Fitting a nanobody to a Selenomonas immunity protein

The surface our nanobody covers is a patch of beta strands and neighboring loops, with a helix at its edge. It offers exposed aromatic and aliphatic side chains, with acidic groups set among them. It belongs to an Immunity protein 40 domain-containing protein from Selenomonas, and our sequence may be just one domain of that protein. All the structures and binding outcomes we discuss are computational predictions, not measurements.

Here is the target: MDSKAIVPMEMLEKSISLKSIGFNELAWYGKDAIKAIEYLSNNGTLILGGDVYIISEQRIKLTYDSWYYIPTENRTHQENIDAAKEKAISYIQHFIRKNGNDYLYSIIF

And here is the starting nanobody: QVQLVESGGALVQPGGSLRLSCAASGFTSDKFIMRWYRQAPGKEREWVAGMYNADGDTSYEDSVKGRFTISRDDARNTVYLQMNSLKPEDTAVYYCNVRYTGFYWGQGTQVTVSS

Co-folded model of the target and the binder:
């Protein structure tokens, strides 16, 4: 998967690679993750969920925290995109309030 | 591509045991996250247990620690949930979830704990 083709360069510059733990993808700190979610959703991307990571002792570690969205047939495609965006942003905002700003978020779409 | 098939759900008595399986296919790498979720009627799916397949690291939701064990077949992409000391509150549809190139769900398997 090549996330670089989907987000602007300034978002790429703020990203952290997950390659050290075996994923060919990017993660962002909360504020930047929300911006990436907004960009992706505004450009027609349905966000299915995401994973939460922390850097501990210079290593990226899975926390196993995540959120998900399951699209429904009683919503239009755009309604699913909007609901998925709201769930993702709400999750990250809540996670920040509970746990602070030191976590990284990947976005699954 | 990625396909997940859960099995093993059943009706069991309180205090009983049950083993769920999630057979996964469509991977070209061992670098994926396996999770079990459960969904009781009227509730959202809630995380139960997770494992990073590449290194076997695991984590559990507090209410199942010491009772449930996630494990895998090292030679195959099959993940198990061993559930011991089952309680009525464990009644739910159990879903396998895999994070790989995307975010994939199985169909679910019903576990009912009732006398």
């Amino acid at each position: 998967m090549d996330s670089k083709a989907i987000v602007p360069m300034e978002m790429l510059e703020k990203s952290i690679s997950l390659k050290s733990i075996g994923f060919n993808e990017l993660a962002w700190y909360g504020k930047d993750a929300i911006k990436a979610i907004e960009y992706l959703s505004n450009n027609g991307t349905l966000i299915l969920g995401g994973d939460v990571y922390i850097i501990s002792e210079q290593r990226i570690k899975l926390t196993y925290d995540s959120w998900y969205y399951i699209p429904t047939e009683n919503r239009t495609h755009q309604e699913n995109i909007d609901a998925a965006k709201e769930k993702a942003i709400s999750y990250i905002q809540h996670f920040i309030r509970k746990n602070g700003n030191d976590y990284l978020y990947s976005i699954i779409f | 591509q990625v396909q997940l098939v859960e099995s093993g759900g059943a009706l069991v008595q309180p205090g009983g045991s049950l083993r769920l399986s999630c057979a996964a296919s469509g991977f070209t790498s061992d670098k994926f996250i396996m999770r079990w979720y459960r969904q009781a009627p009227g509730k959202e799916r809630e995380w139960v247990a997770g494992m990073y397949n590449a290194d076997g690291d695991t984590s559990y939701e507090d209410s199942v620690k010491g009772r449930f064990t996630i494990s895998r077949d090292d030679a195959r992409n099959t993940v198990y949930l061993q559930m011991n000391s089952l309680k009525p509150e464990d009644t739910a549809v159990y879903y396998c979830n895999v994070r790989y190139t995307g975010f994939y769900w199985g169909q679910g398997t019903q576990v009912t704990v009732s006398s």

Residues are numbered sequentially along each chain, without an antibody numbering scheme.

At the start, the binder's R35 and R99 both form salt bridges with target D51, and R99 also pairs with target E25. The binder's I33 and Y52 rest against target F23 and L62. Its framework contributes too, with W47 against target Y64, and Y37, R45 and W105 around target Y68. We build each design on the best so far, which we call the reference, and compare the two. Edits carry forward only when their design becomes the reference.

We begin with T101S in CDR3, which ranks about level with the start. Threonine only grazes target M1, and serine only grazes target I108, so the lost methyl group seems to have had little to do. We keep the starting sequence.

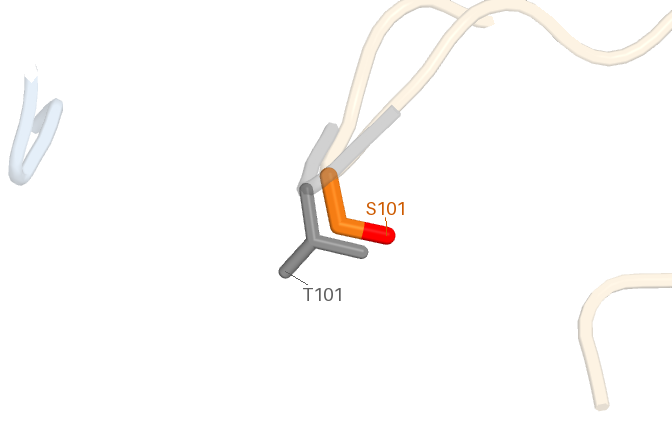
T101S, with the old side chain gray and the new one orange; target residues, blue in the close-ups, are too distant to appear here. The close-ups each come from a single predicted structure, whose polar contacts are dashed; the text counts only contacts that most of the models share.

Next come K31Y in CDR1 and R99I in CDR3, and the design ranks far worse. In the reference, K31 touches target G22, while R99 adds to its salt bridges by hydrogen bonding to target Y53 and S106 and lying against F23 and I108. The edited binder cannot be placed reliably, so we have no new contacts to read. Isoleucine cannot supply arginine's polar interactions, which is a likely cause, though the edits are not separated.

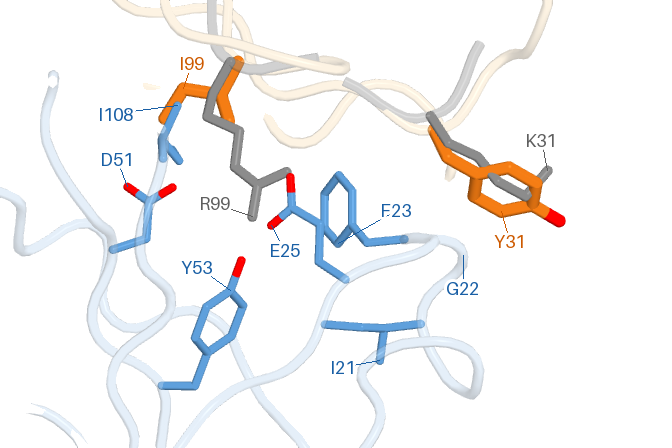
R99I and K31Y, with target residues including G22, F23, E25 and D51.

Combining I33T, S59A and F103W, one in each CDR, is strongly disfavored by the calculation. Threonine keeps target L62 but gives up F23 and Y64, while alanine touches target Y64 as serine did. The tryptophan leaves target L48 and spreads toward G50, D51 and S66, and binder R99 loses its hydrogen bonds to target Y53 and S106. Both lost nonpolar contact and crowding near the arginine could contribute.

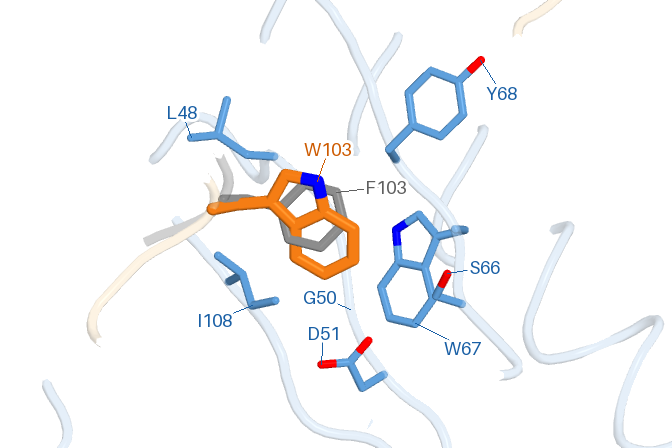
F103W among target L48, D51, S66, Y68 and I108.

K31F on its own is predicted to strengthen binding, and this design becomes the reference. Phenylalanine lies against target G22 just as lysine did, so the contacts do not explain the gain. Perhaps a flat, uncharged ring suits the exposed backbone of a glycine better than a flexible, charged chain.

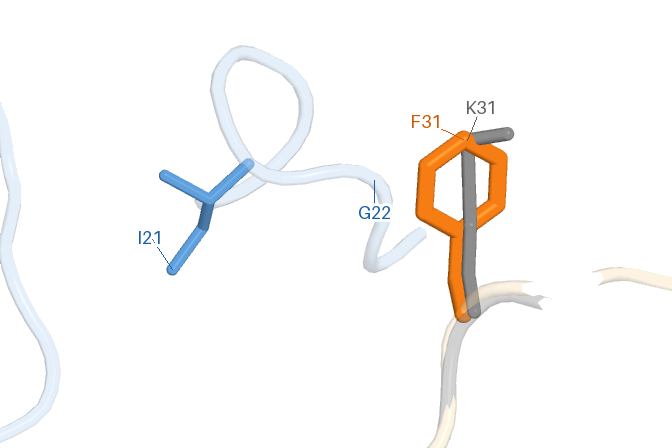
K31F beside target I21 and G22.

With G50V in CDR2 and F103Y in CDR3, the design ranks much lower, and the binder sits in a different pose. Its residue 50 goes from skimming target Y64 to contacting F23. Its residue 103 leaves target G49, Y68 and I108 for L62 and Y64, and hydrogen bonds to D51. Either the added bulk or the new hydroxyl might drive the rearrangement.

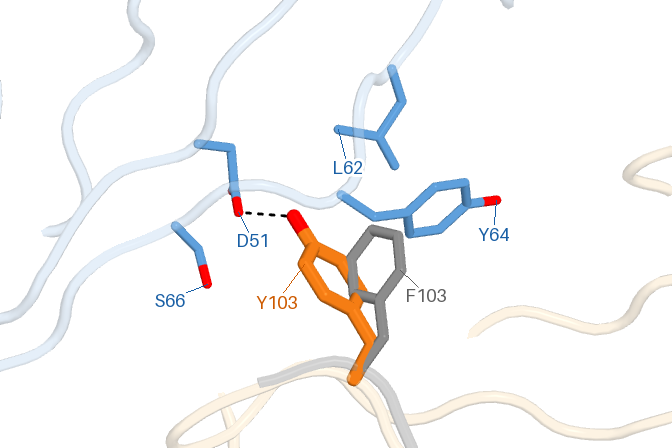
F103Y, with the old binder laid onto the new pose, near target D51, L62, Y64 and S66.

T101S, now tried alongside F31, is predicted to be harmless but no help. Neither side chain holds a lasting contact with the target, and the reference stands.

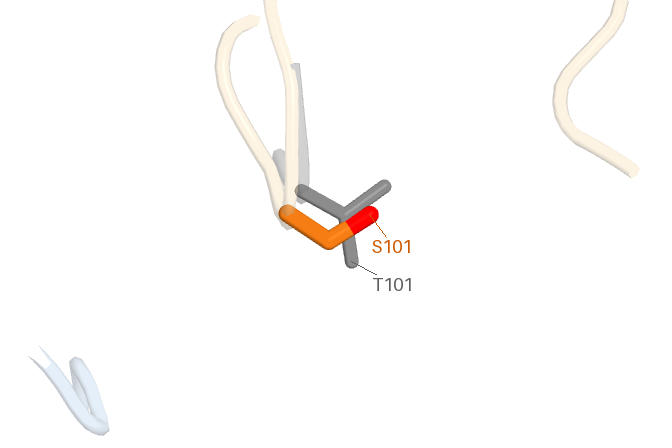
T101S, with no target residue near enough to draw.

Now we put D57L and T58G in CDR2 together with F103Y, and the design ranks worse. Leucine keeps the backbone hydrogen bond to target Y64 but cannot make aspartate's side-chain bond, and glycine drops a faint contact with the same residue. The new tyrosine stays by target Y68 and I108, adding hydrogen bonds to D51 and the backbone of G50, while binder Y52 loses target L62. Those new bonds do not rescue the combination.

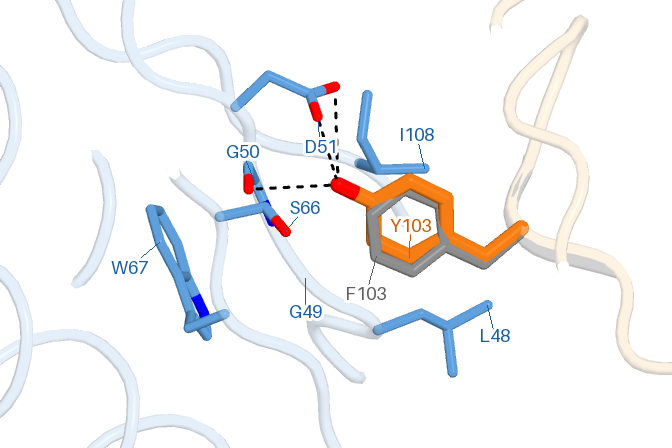
F103Y with target L48, G49, G50, D51 and I108.

The CDR3 pair G102D and F103R is predicted to weaken binding greatly. Binder residue 102 hardly reaches target I108 in either form. The arginine trades phenylalanine's nonpolar contacts for a salt bridge with target D51 and hydrogen bonds to the backbone of G50 and W67. Meanwhile binder R99 loses its bonds to target Y53 and S106, and binder R45 leaves target I70. Another arginine may simply compete for an acid that already has partners.

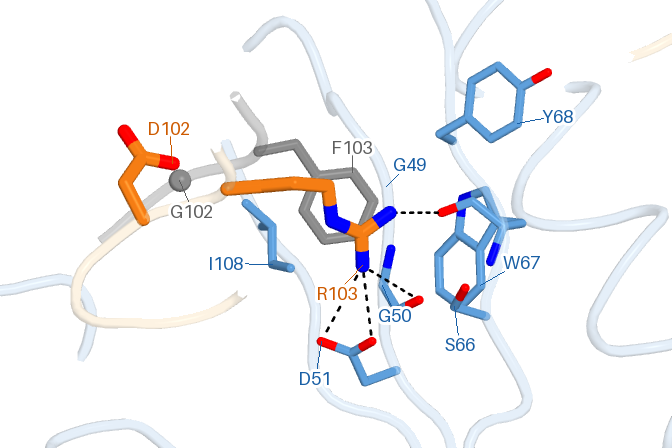
F103R and G102D near target G50, D51, W67, Y68 and I108.

I33F, a single edit in CDR1, ranks far lower. The ring still meets target F23 and L62 but loses Y64. Since both side chains are hydrophobic, shape is the likely issue: this space seems to suit a compact, branched residue better than a broad ring.

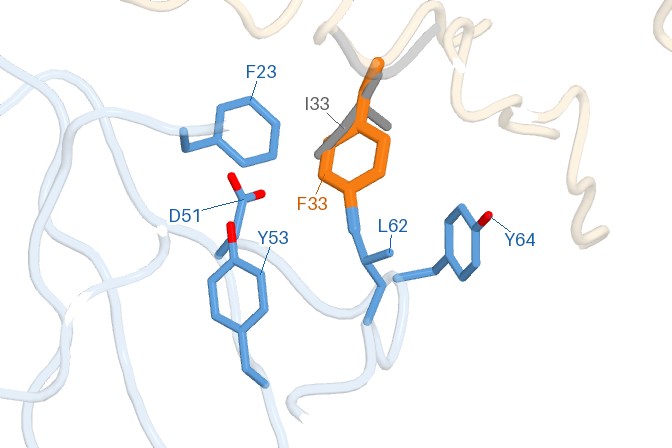
I33F among target F23, D51, Y53, L62 and Y64.

Taken together, F31T, Y52F and F103L rank better, and all three enter the reference. Threonine keeps the contact with target G22, hydrogen bonds to its backbone and reaches F23. In CDR2, F52 replaces a hydrogen bond to the backbone of target I21 with nonpolar contact there. Leucine retains target Y68 and I108 and exchanges G49 for L48. Elsewhere, binder W105 gains target I70, while binder I33 and R99 lose target Y64 and Y53, respectively. A closer fit along the target loop is plausible, but no single edit can take the credit.

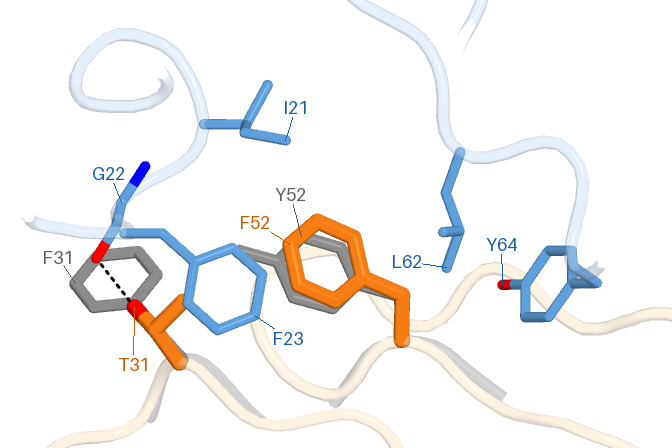
Y52F and F31T with target I21, G22, F23, L62 and Y64.

D57S in CDR2 with Y100V in CDR3 is favored by the calculation, so we carry both forward. Serine makes the same backbone and side-chain hydrogen bonds to target Y64 as aspartate, and valine, like tyrosine, only brushes target F23 and E25. The contacts leave the gain unexplained, though shedding a negative charge may help against a surface bearing acids.

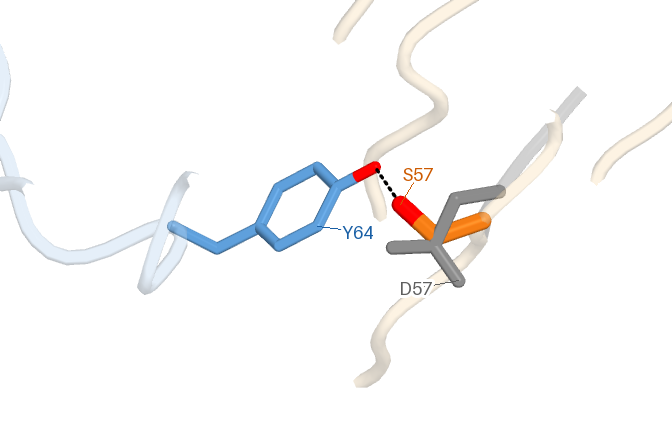
D57S beside target Y64.

When we make F52W and R99Y, the design ranks far worse. Tryptophan preserves the contacts of phenylalanine. Tyrosine stays against target F23 and I108 but forfeits the salt bridges to E25 and D51 and the hydrogen bond to S106. Binder T31 also loses its bond to target G22, and binder L103 slips off target L48. As with isoleucine at 99, the missing positive charge is the main suspect.

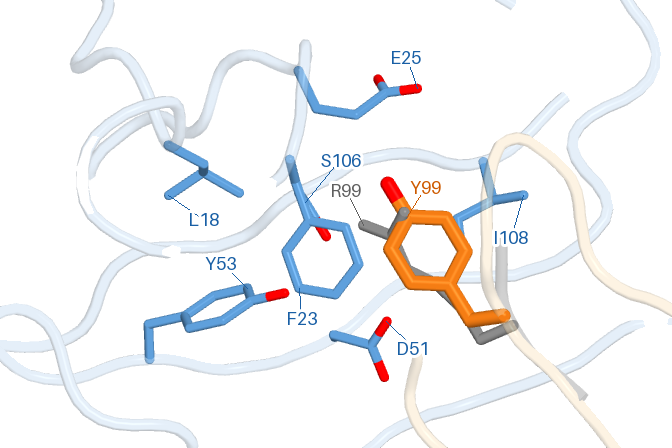
R99Y with target F23, E25, D51, Y53, S106 and I108.

T101R leaves the ranking essentially unchanged. Threonine's glancing contacts with target M1, E25, I108 and F109 give way to a salt bridge with D2. An ion pair at the rim, probably exposed to water, may be worth little, and we keep threonine.

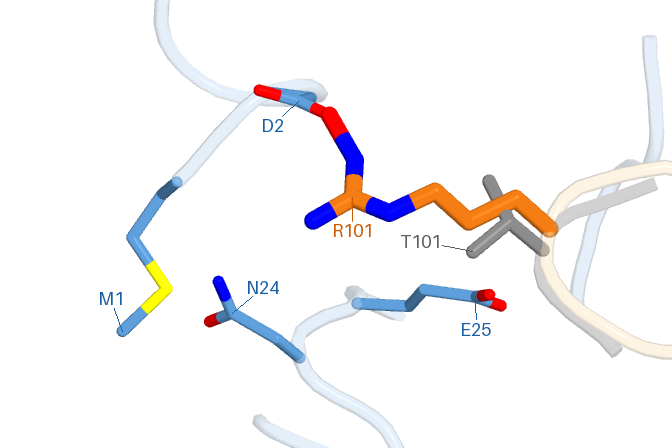
T101R near target M1, D2, N24 and E25.

Back in CDR1, I33Y is predicted to be very harmful. Tyrosine keeps target L62 and hydrogen bonds to D51, but loses F23. Binder R35 gains a bond to target S66, while binder L103 and W105 come away from target I108 and I70. As with phenylalanine here, the ring seems too bulky for the space.

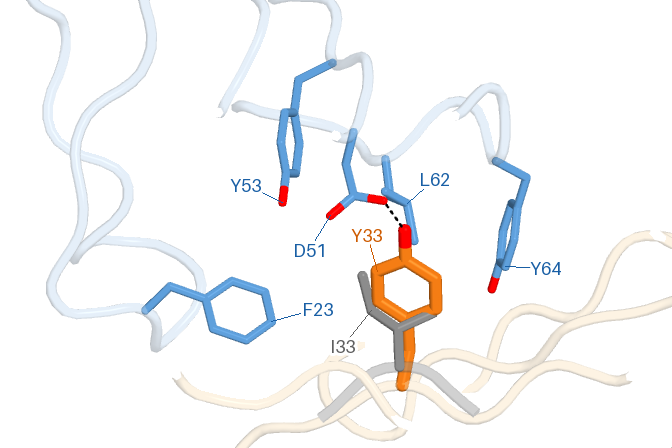
I33Y among target F23, D51, Y53, L62 and Y64.

A54Y in CDR2 ranks about the same as the reference and is not kept. Alanine scarcely meets target I21, whereas tyrosine covers S20, I21 and G22 and hydrogen bonds to the backbone of S20. Binder R99 also regains target Y53, and binder T101 settles against target M1. The contacts do not tell us why this larger interface brings no benefit.

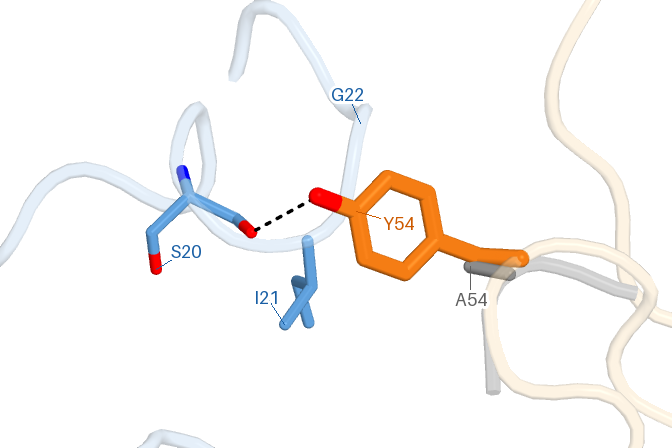
A54Y beside target S20, I21 and G22.

The calculation's verdict on F32N and R35N in CDR1, together with A54L, is that they rank lower. Binder residue 32 loses a marginal contact with target F23, and leucine makes fuller contact with target I21. Asparagine at 35 gives up the salt bridge to target D51 and merely skims Y64. The binder's hydrogen bonds to target G22 and S106 also go, as does binder W105's contact with target I70. The lost ion pair is a reasonable explanation, but it is not isolated.

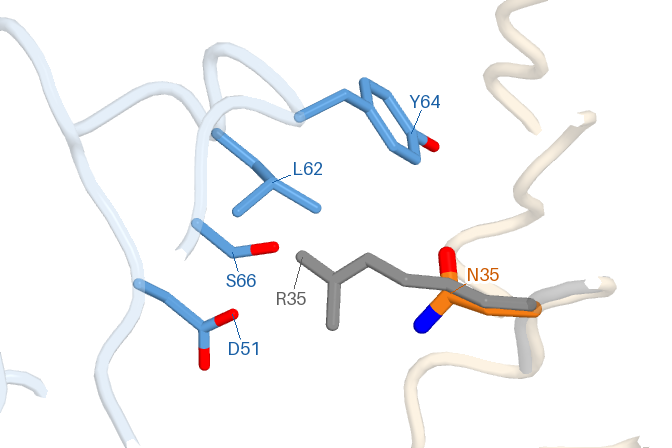
R35N with target D51, L62, Y64 and S66.

T31N, F32Y and F52L are together predicted to weaken binding. Asparagine moves the hydrogen bond from the backbone of target G22 to that of I21, and binder residue 32 remains at the fringe of target F23. Leucine keeps target F23, L62 and the backbone bond to Y64 but no longer reaches I21. An aromatic ring at 52 may span this patch better, although the other edits could matter too.

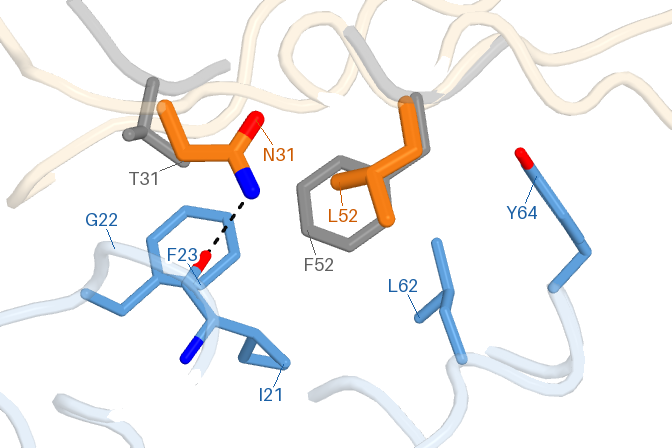
F52L and T31N with target I21, G22, F23, L62 and Y64.

A design with R35H, M51Y in CDR2 and T101I ranks far lower. Histidine makes only slight contact with target D51, and the salt bridge is gone, while binder residues 51 and 101 stay marginal. Binder R99 leaves target F23 and E25 for the backbone of G50 and W67, and binder E44 loses its salt bridge to target K87. This suggests that R35 helps organize the charged center, though the edits come as a group.

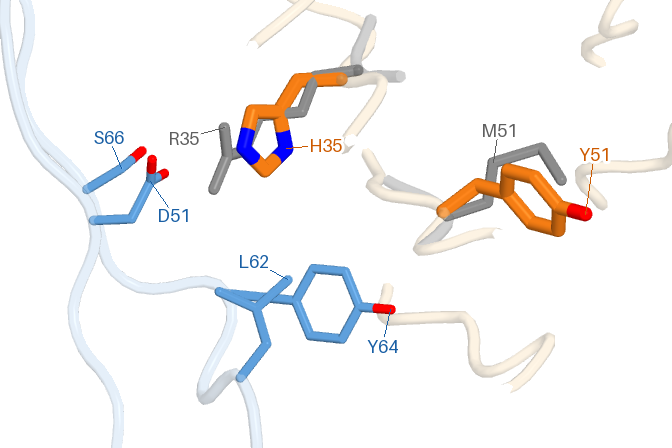
R35H and M51Y near target D51, L62, Y64 and S66.

The best design overall is therefore the reference carrying K31T, Y52F, D57S, Y100V and F103L relative to the start. It ranks far better than the starting nanobody, and its interface is predicted with confidence.

Its sequence is: QVQLVESGGALVQPGGSLRLSCAASGFTSDTFIMRWYRQAPGKEREWVAGMFNADGSTSYEDSVKGRFTISRDDARNTVYLQMNSLKPEDTAVYYCNVRVTGLYWGQGTQVTVSS

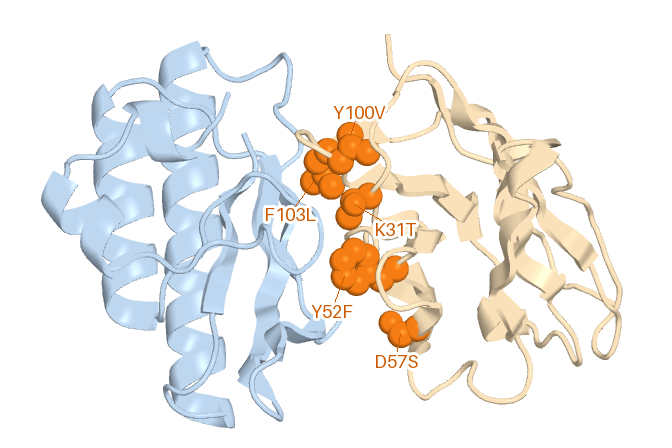
The whole final complex, with the target pale blue, the binder pale orange and the side chains that differ from the start as orange spheres.

So what does this target want? The predictions favor arginines at binder positions 35 and 99, both paired with target D51, and R99 with E25 as well. Every design replacing either ranks lower, though always with other edits present. Around them, the predictions favor nonpolar side chains of the proper size: I33 against target F23 and L62, F52 reaching across to target I21, and L103 against target L48 and I108. Small polar residues complete the favored design, with T31 bonding to the backbone of target G22 and S57 to target Y64. The binder's framework residues Y37, E44, R45, W47 and W105 also carry the interface, but no edit tests them.

The clearest thing to avoid is an aromatic ring at binder position 33. Designs with tryptophan, tyrosine or arginine at 103 are also disfavored, although those edits never come alone. Extra contacts from binder positions 54 and 101 make little difference, so the predictions favor preserving the charged center and its close-fitting nonpolar surround over adding bonds at the rim.